Researcher: What surface does this nanobody cover on the Fructobacillus ribosomal-protein-alanine N-acetyltransferase?

Target: MLRAATNEDLEMIAGIAESAFGQHNPLPRNLIAQQLSAGRVSYLIDGSGAAFISFSQVLDEIEIYDLAVVKGRQGQGIGQVLFNTFLQEYADNHFFLEVAEGNLAARHIYEKMGFQQYHERSNYYQDGQTAILMEKKP

Starting binder: QVQLQESGGGLVQAGGSLRLSCTTSGFDASDFDNSWFRQAPGEEREFVGRIYRLTGITRYADSVKGRFTISRDNAKNTFYLQMNSLKTEDTAVYYCAAENPRLGLDYWGQGTQVTVSS

Predicted complex (target, then binder):
Amino acid sequence: MLRAATNEDLEMIAGIAESAFGQHNPLPRNLIAQQLSAGRVSYLIDGSGAAFISFSQVLDEIEIYDLAVVKGRQGQGIGQVLFNTFLQEYADNHFFLEVAEGNLAARHIYEKMGFQQYHERSNYYQDGQTAILMEKKP
Amino acid sequence: QVQLQESGGGLVQAGGSLRLSCTTSGFDASDFDNSWFRQAPGEEREFVGRIYRLTGITRYADSVKGRFTISRDNAKNTFYLQMNSLKTEDTAVYYCAAENPRLGLDYWGQGTQVTVSS
Repeated sequence: MLRAATNEDLEMIAGIAESAFGQHNPLPRNLIAQQLSAGRVSYLIDGSGAAFISFSQVLDEIEIYDLAVVKGRQGQGIGQVLFNTFLQEYADNHFFLEVAEGNLAARHIYEKMGFQQYHERSNYYQDGQTAILMEKKP
Repeated sequence: QVQLQESGGGLVQAGGSLRLSCTTSGFDASDFDNSWFRQAPGEEREFVGRIYRLTGITRYADSVKGRFTISRDNAKNTFYLQMNSLKTEDTAVYYCAAENPRLGLDYWGQGTQVTVSS
């Protein structure tokens, strides 16, 4: 079961992000606070409080940003269950995401879930990797 | 220095067309979604449309769908709102915005008046 985060969830989300991403954490506390305050990035937290997914939505379009599972709970399928539940709850929408070209495991999972590559951006990431842009139509 | 400047507003008869421009400087517009909003007197600011940075896909509010088109000219750092079949209810101040919700960055223009007369 997914619940929508509020500003009161800032420390929980920040803690999940720090645990999940470590030194490569793209979500410092002040950025999460800014996103929640502005109200255009939504965070959904799983029932155990161990994982979240973030996204933005305008009309029928959703851009998926980040999916994180606390490090001690990774490898248990929590992230995939969260993602599947999210896709089902928002199934009427057109989904978009980006993934590093070298992240073959994530790309394979997205393809099985109905995402297809529609574009790429060369030299998108700091390490020079190409971003694979994927979509899932409703 | 970040700047967004709208142009192309003015007075037009109902049924007519206008093209608004948003010229950007001080940032790479391709790293941002470009949105148009409008605000009529006594009303809240409403979303008009957006072109997304990653996809280039456009989306529009129902009230303007089929009549308005957003396009981008990266070489000129400029985005456009082509407004066709204008109605008196389209009268508003139109705002251009560059948005990156993931990074928490929002840049806004000062607005340009569009007035549609019957």

Modeller: Mostly strands, with adjoining helices and loops, where acidic and hydrophobic side chains lie alongside the target's Arg40 and Arg121. Numbering is sequential along each chain and follows no antibody scheme. All structures and outcomes here are computed predictions, not measurements.

Researcher: Each variant is compared with the baseline, the best design so far. How does p.Arg102Ile in CDR3 fare?

Modeller: It ranks far lower. The binder's Arg102 forms salt bridges with target Asp66 and Glu98, rests against Tyr65 and hydrogen-bonds to that residue's backbone. Isoleucine has neither the charge nor the side-chain donors, and the variant has no reliable predicted placement.

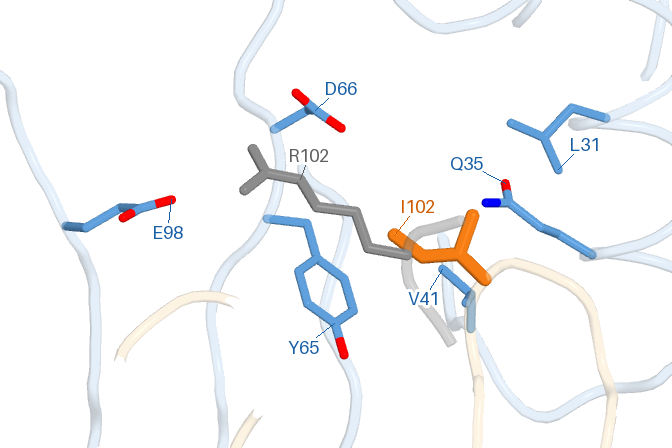
The change p.Arg102Ile, old side chain gray and new orange, with target Tyr65, Asp66 and Glu98 in blue. In every panel, a dashed line is a polar contact in that particular model; the text follows the consensus of the predictions, so the two can differ.

Researcher: And p.Arg102Ala/p.Asp106Gly, both in CDR3?

Modeller: The pair is predicted to be severely damaging. It removes Arg102's salt bridges and the one from binder Asp106 to target Arg40. The binding geometry becomes uncertain, and the two losses cannot be separated.

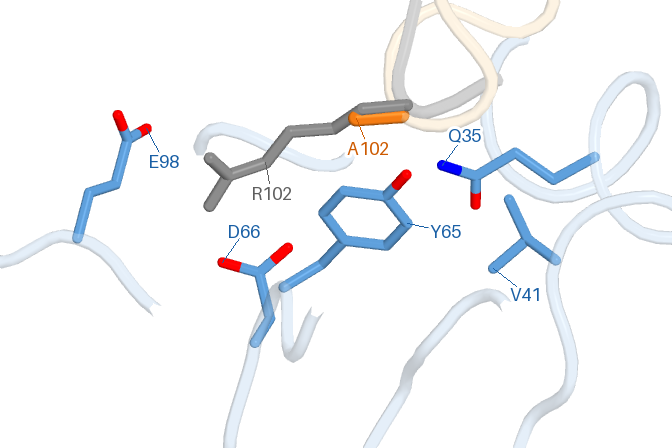
The change p.Arg102Ala near target Tyr65, Asp66 and Glu98.

Researcher: What about p.Ile57Ser in CDR2?

Modeller: It ranks higher and becomes the baseline. Isoleucine lies against target Phe96, whereas serine hydrogen-bonds to Glu61. A small hydroxyl side chain seems to suit this acidic spot.

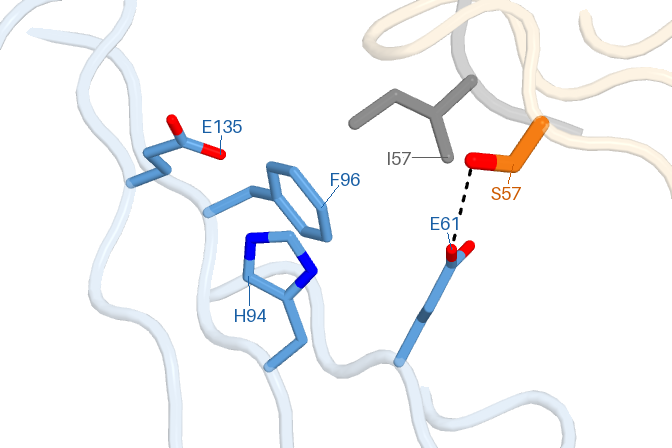
The change p.Ile57Ser near target Glu61 and Phe96.

Researcher: What does p.Arg102Trp do in CDR3?

Modeller: It ranks much lower, with no dependable docking arrangement. Tryptophan offers bulk but cannot replace the salt bridges to target Asp66 and Glu98, suggesting that size alone is insufficient.

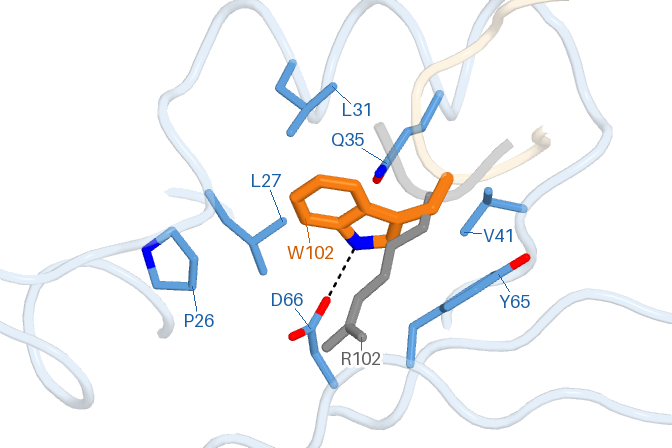
The change p.Arg102Trp near target Gln35, Tyr65 and Asp66.

Researcher: And p.Arg59Lys in CDR2?

Modeller: It is predicted to be tolerated, and the baseline stays. Arginine here touches target Leu59 and pairs with Asp60 and Glu61, while lysine only grazes Val58. Those salt bridges apparently add little.

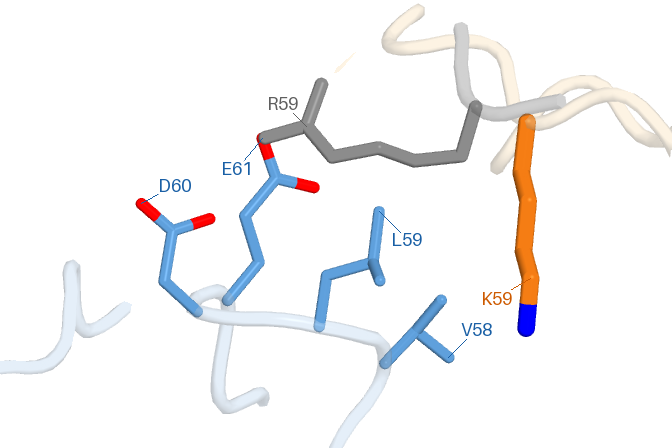
The change p.Arg59Lys near target Val58, Leu59, Asp60 and Glu61.

Researcher: How about p.Arg102Leu/p.Gly104Lys in CDR3?

Modeller: That ranks far below the baseline and cannot be placed with confidence. Leucine gives up arginine's charge, and lysine adds bulk where glycine's backbone hydrogen-bonds to target Gln34. Losing Arg102 could suffice, so lysine's effect is unknown.

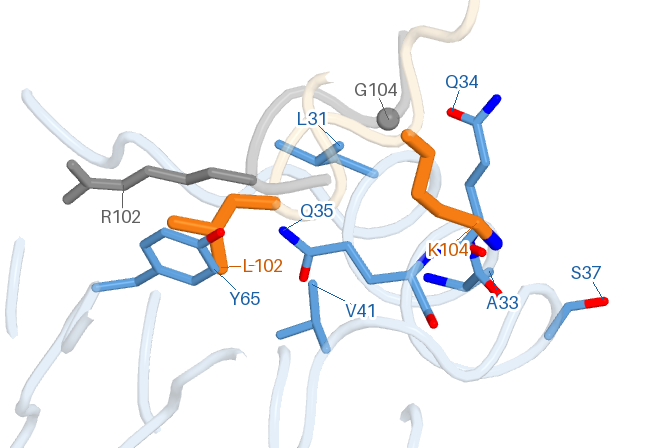
The p.Arg102Leu/p.Gly104Lys variant laid onto the baseline pose, near target Gln34, Gln35 and Tyr65.

Researcher: What of p.Ser30Asp/p.Thr55Ser, in CDR1 and CDR2?

Modeller: Together they are predicted to be advantageous, and both carry forward. Asp30 keeps a backbone hydrogen bond to target Arg121 and adds packing and a salt bridge there. Ser55 stays against target Phe96 and gains a hydrogen bond to Glu61. Either could explain the gain. Elsewhere, binder Asp31 trades target Arg121 for Tyr124, and Arg102 loses its bonds to target Glu98 and the Tyr65 backbone.

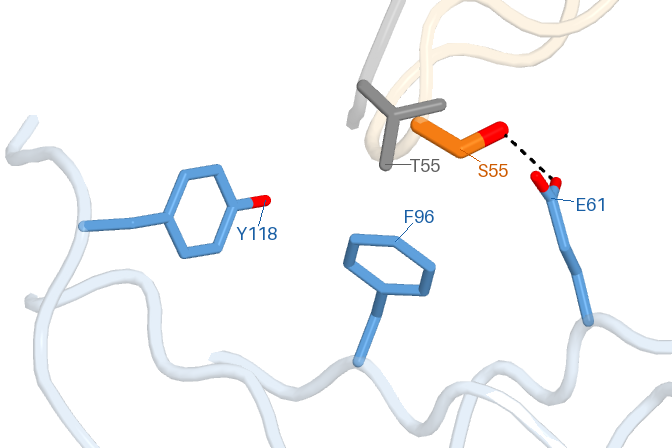
The change p.Thr55Ser near target Glu61, Phe96 and Tyr118.

Researcher: And p.Ser57Arg in CDR2?

Modeller: It ranks lower. Arginine replaces serine's hydrogen bond with salt bridges to target Asp60 and Glu61, while binder Arg59 loses contact with Val58. The charges match, so the cost may lie in accommodating a long side chain.

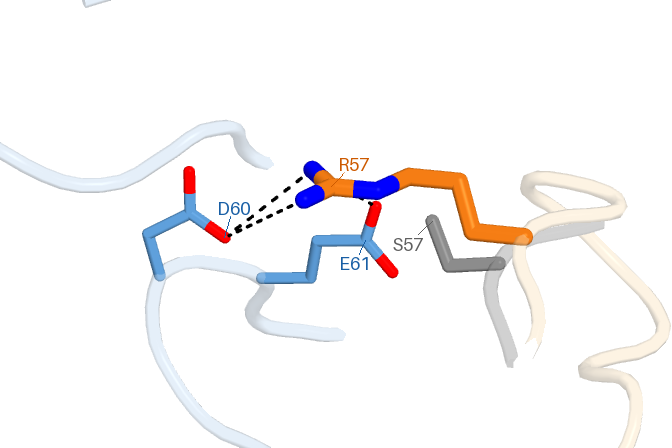
The change p.Ser57Arg near target Asp60 and Glu61.

Researcher: Where does p.Leu103Arg in CDR3 rank?

Modeller: About level, so it is not kept. Both side chains only brush target Leu31. Binder Arg102 regains its bonds to Glu98 and the Tyr65 backbone, without evident benefit.

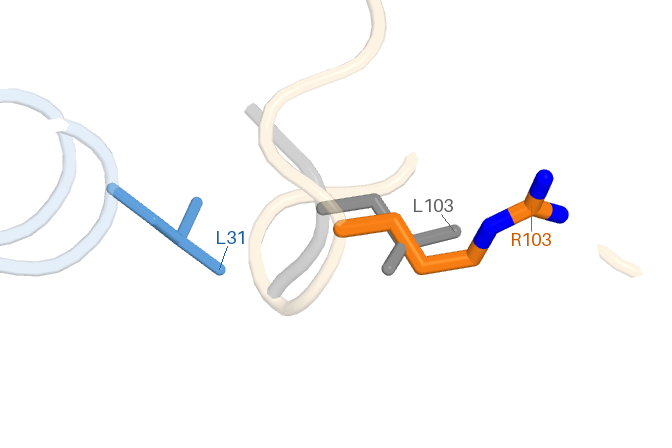
The change p.Leu103Arg near target Leu31.

Researcher: What about p.Arg53Gln/p.Pro101Tyr, in CDR2 and CDR3?

Modeller: This variant is predicted to be strongly damaging. Binder Arg53 bridges to target Glu63 and Glu98, and its backbone bonds to Arg121; glutamine merely skims Arg121. Tyrosine, like proline, leans on target Arg40. The lost charge is a plausible cause, though it is not isolated.

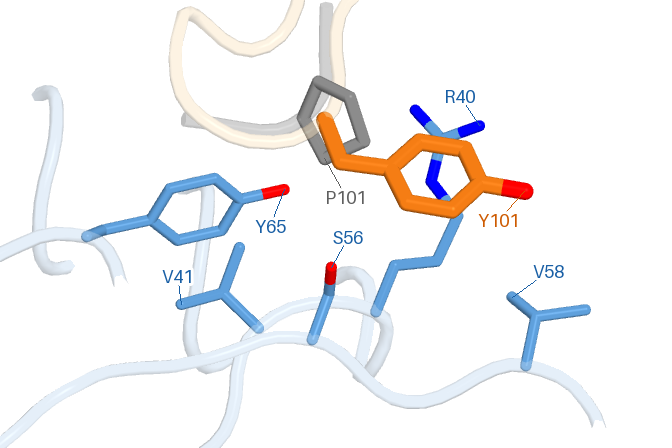
The change p.Pro101Tyr near target Arg40, Val41 and Val58.

Researcher: And p.Asp28Glu in CDR1?

Modeller: The ranking is essentially unchanged, and Asp28 stays. Aspartate hardly reaches target Tyr124 and glutamate makes no lasting contact, which fits a peripheral position.

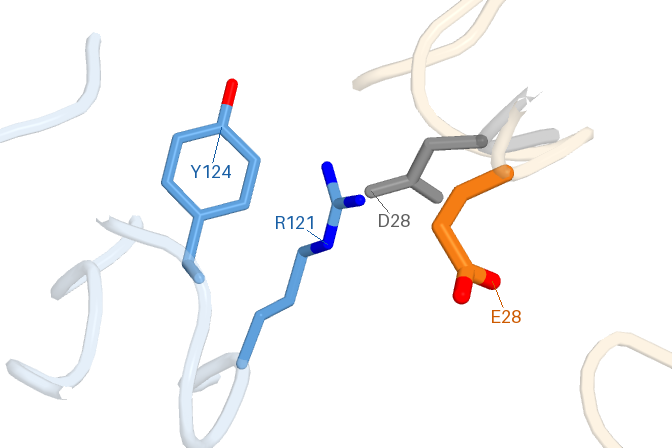
The change p.Asp28Glu near target Arg121 and Tyr124.

Researcher: How does p.Tyr52Met/p.Pro101Ile, in CDR2 and CDR3, compare?

Modeller: It ranks higher, giving a new baseline. Met52 still meets target Val58, and Ile101 still meets Arg40. Binder Arg102 gains a hydrogen bond to the backbone of target Pro26, while Gly104 loses its bond to Gln34. The new aliphatic side chains may fit better, but the contacts do not settle why.

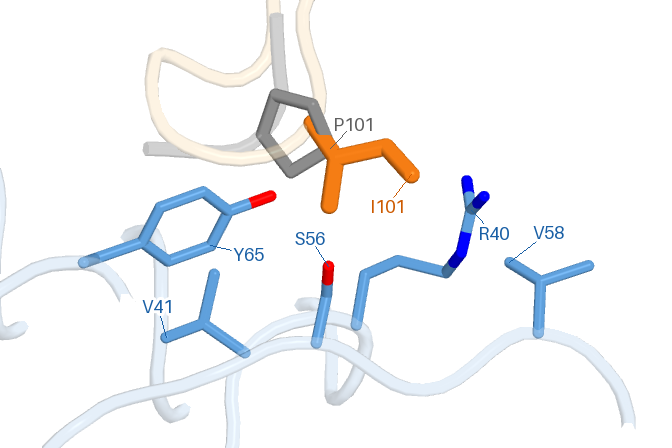
The change p.Pro101Ile near target Arg40, Val41 and Val58.

Researcher: And p.Asp31Val/p.Met52Asp, in CDR1 and CDR2?

Modeller: It ranks far lower, without a trustworthy pose. Valine cannot make Asp31's hydrogen bond to target Tyr124, and Asp52 would put a charge against target Val58, near Glu61 and Glu63. Either could be responsible.

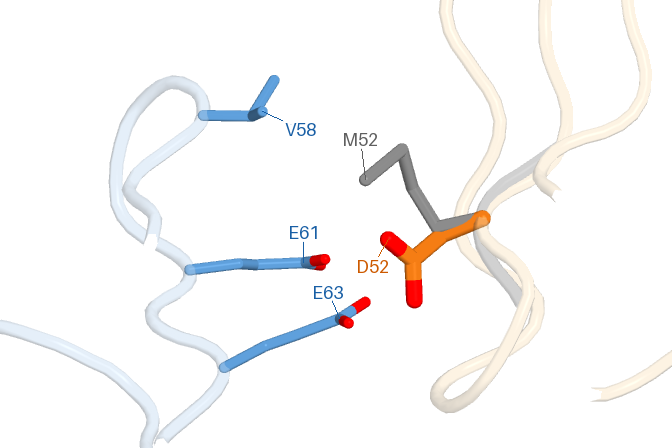
The change p.Met52Asp, laid onto the baseline pose, near target Val58, Glu61 and Glu63.

Researcher: What happens with p.Asp30Ala/p.Leu103Thr, in CDR1 and CDR3?

Modeller: They are predicted to be very damaging. Ala30 keeps the backbone bond to target Arg121 but loses the salt bridge and the packing against Arg121 and Tyr124. Leu103 sits against target Leu31 in this baseline, whereas threonine scarcely reaches it. Binder Arg53 and Ser55 also lose their bonds to Glu63 and Glu61 respectively, so the disturbance appears to spread.

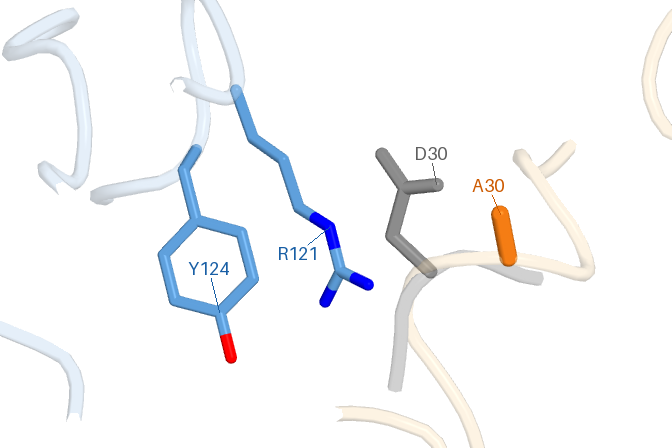
The change p.Asp30Ala near target Arg121 and Tyr124.

Researcher: And p.Leu54Glu/p.Leu103Met, in CDR2 and CDR3?

Modeller: That pair ranks much lower. Binder Leu54 nestles among target Glu63, Phe96, Leu97 and Leu133. Glutamate loses both leucine contacts and brings a like charge to Glu63, while binder Asp30 lets go of Arg121. Met103 preserves contact with target Leu31, making position 54 the likelier cause.

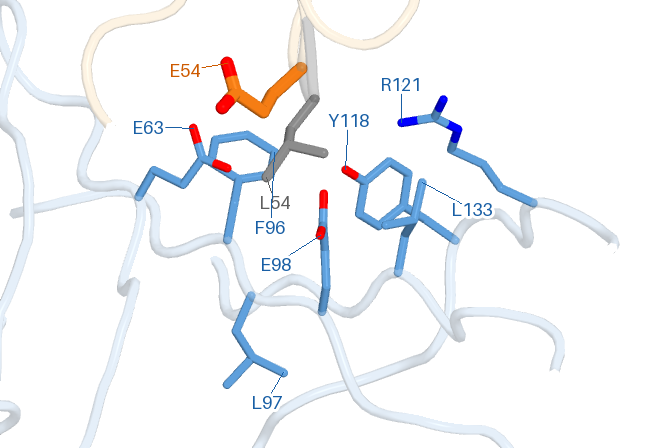
The change p.Leu54Glu near target Glu63, Phe96, Leu97 and Leu133.

Researcher: What about p.Met52Tyr/p.Ser55Thr in CDR2?

Modeller: Restoring these starting residues is predicted to be highly damaging. Tyr52 still touches target Val58, and Thr55 keeps Glu61 and Phe96, so the direct contacts explain little. Between them, Arg53 loses its backbone bond to target Arg121 and Leu54 leaves Leu133. Perhaps the added bulk shifts the loop.

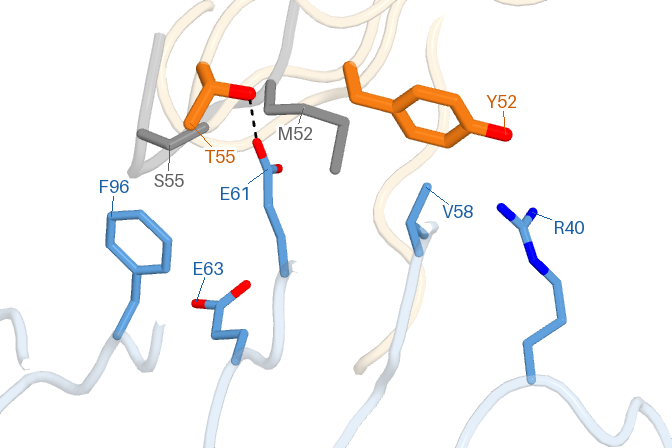
The changes p.Met52Tyr/p.Ser55Thr near target Val58, Glu61 and Phe96.

Researcher: And p.Met52Phe/p.Arg53Leu, also in CDR2?

Modeller: It ranks far lower. Phenylalanine maintains contact with target Val58, but leucine forfeits the salt bridges to Glu63 and Glu98, and binder Asp30 loses its bridge to Arg121. This again implicates Arg53, although an aromatic ring at 52 may contribute.

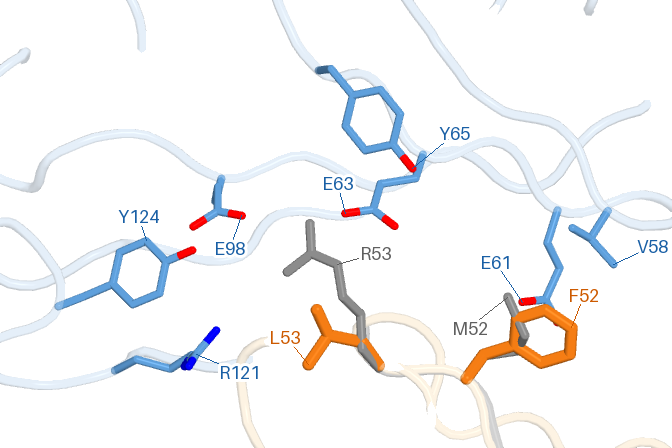
The changes p.Met52Phe/p.Arg53Leu near target Val58, Glu63, Glu98 and Arg121.

Researcher: Which design is best overall?

Modeller: The one carrying p.Ser30Asp/p.Tyr52Met/p.Thr55Ser/p.Ile57Ser/p.Pro101Ile. It ranks far higher than the start, with a confidently predicted interface.

Its sequence: QVQLQESGGGLVQAGGSLRLSCTTSGFDADDFDNSWFRQAPGEEREFVGRIMRLSGSTRYADSVKGRFTISRDNAKNTFYLQMNSLKTEDTAVYYCAAENIRLGLDYWGQGTQVTVSS

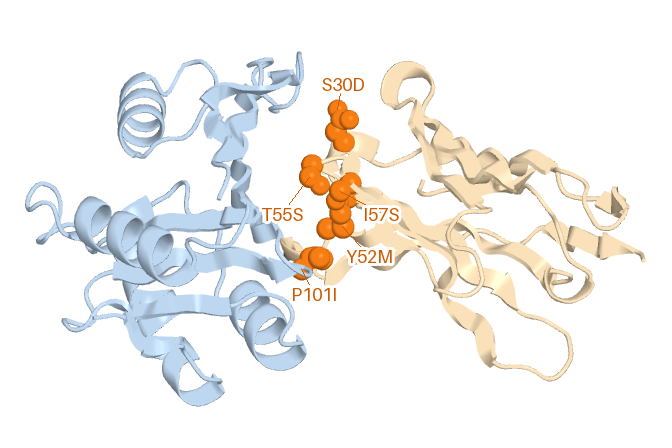
The final complex, target pale blue and binder pale orange, with side chains that differ from the start as orange spheres.

Researcher: What does this target want from a binder?

Modeller: The predictions favor arginines facing its acidic strands: Arg102 at target Asp66 and Tyr65, and Arg53 at Glu63 and Glu98. Single changes support Arg102, as well as a small serine at 57 beside target Glu61.

Paired changes give less certain support to Arg53 and the rest: hydrophobic Leu54 against target Phe96 and Leu133, small polar Ser55 at Glu61, acidic Asp30 and Asp31 at Arg121 and Tyr124, and aliphatic Met52 and Ile101 against Val58 and Arg40. Binder positions 28, 59 and 103 each tolerate the single change tried.

The predictions argue against replacing Arg53 or Arg102, placing acids at 52 or 54, or adding bulk at 52, 55 or 57, even where a larger side chain brings extra salt bridges.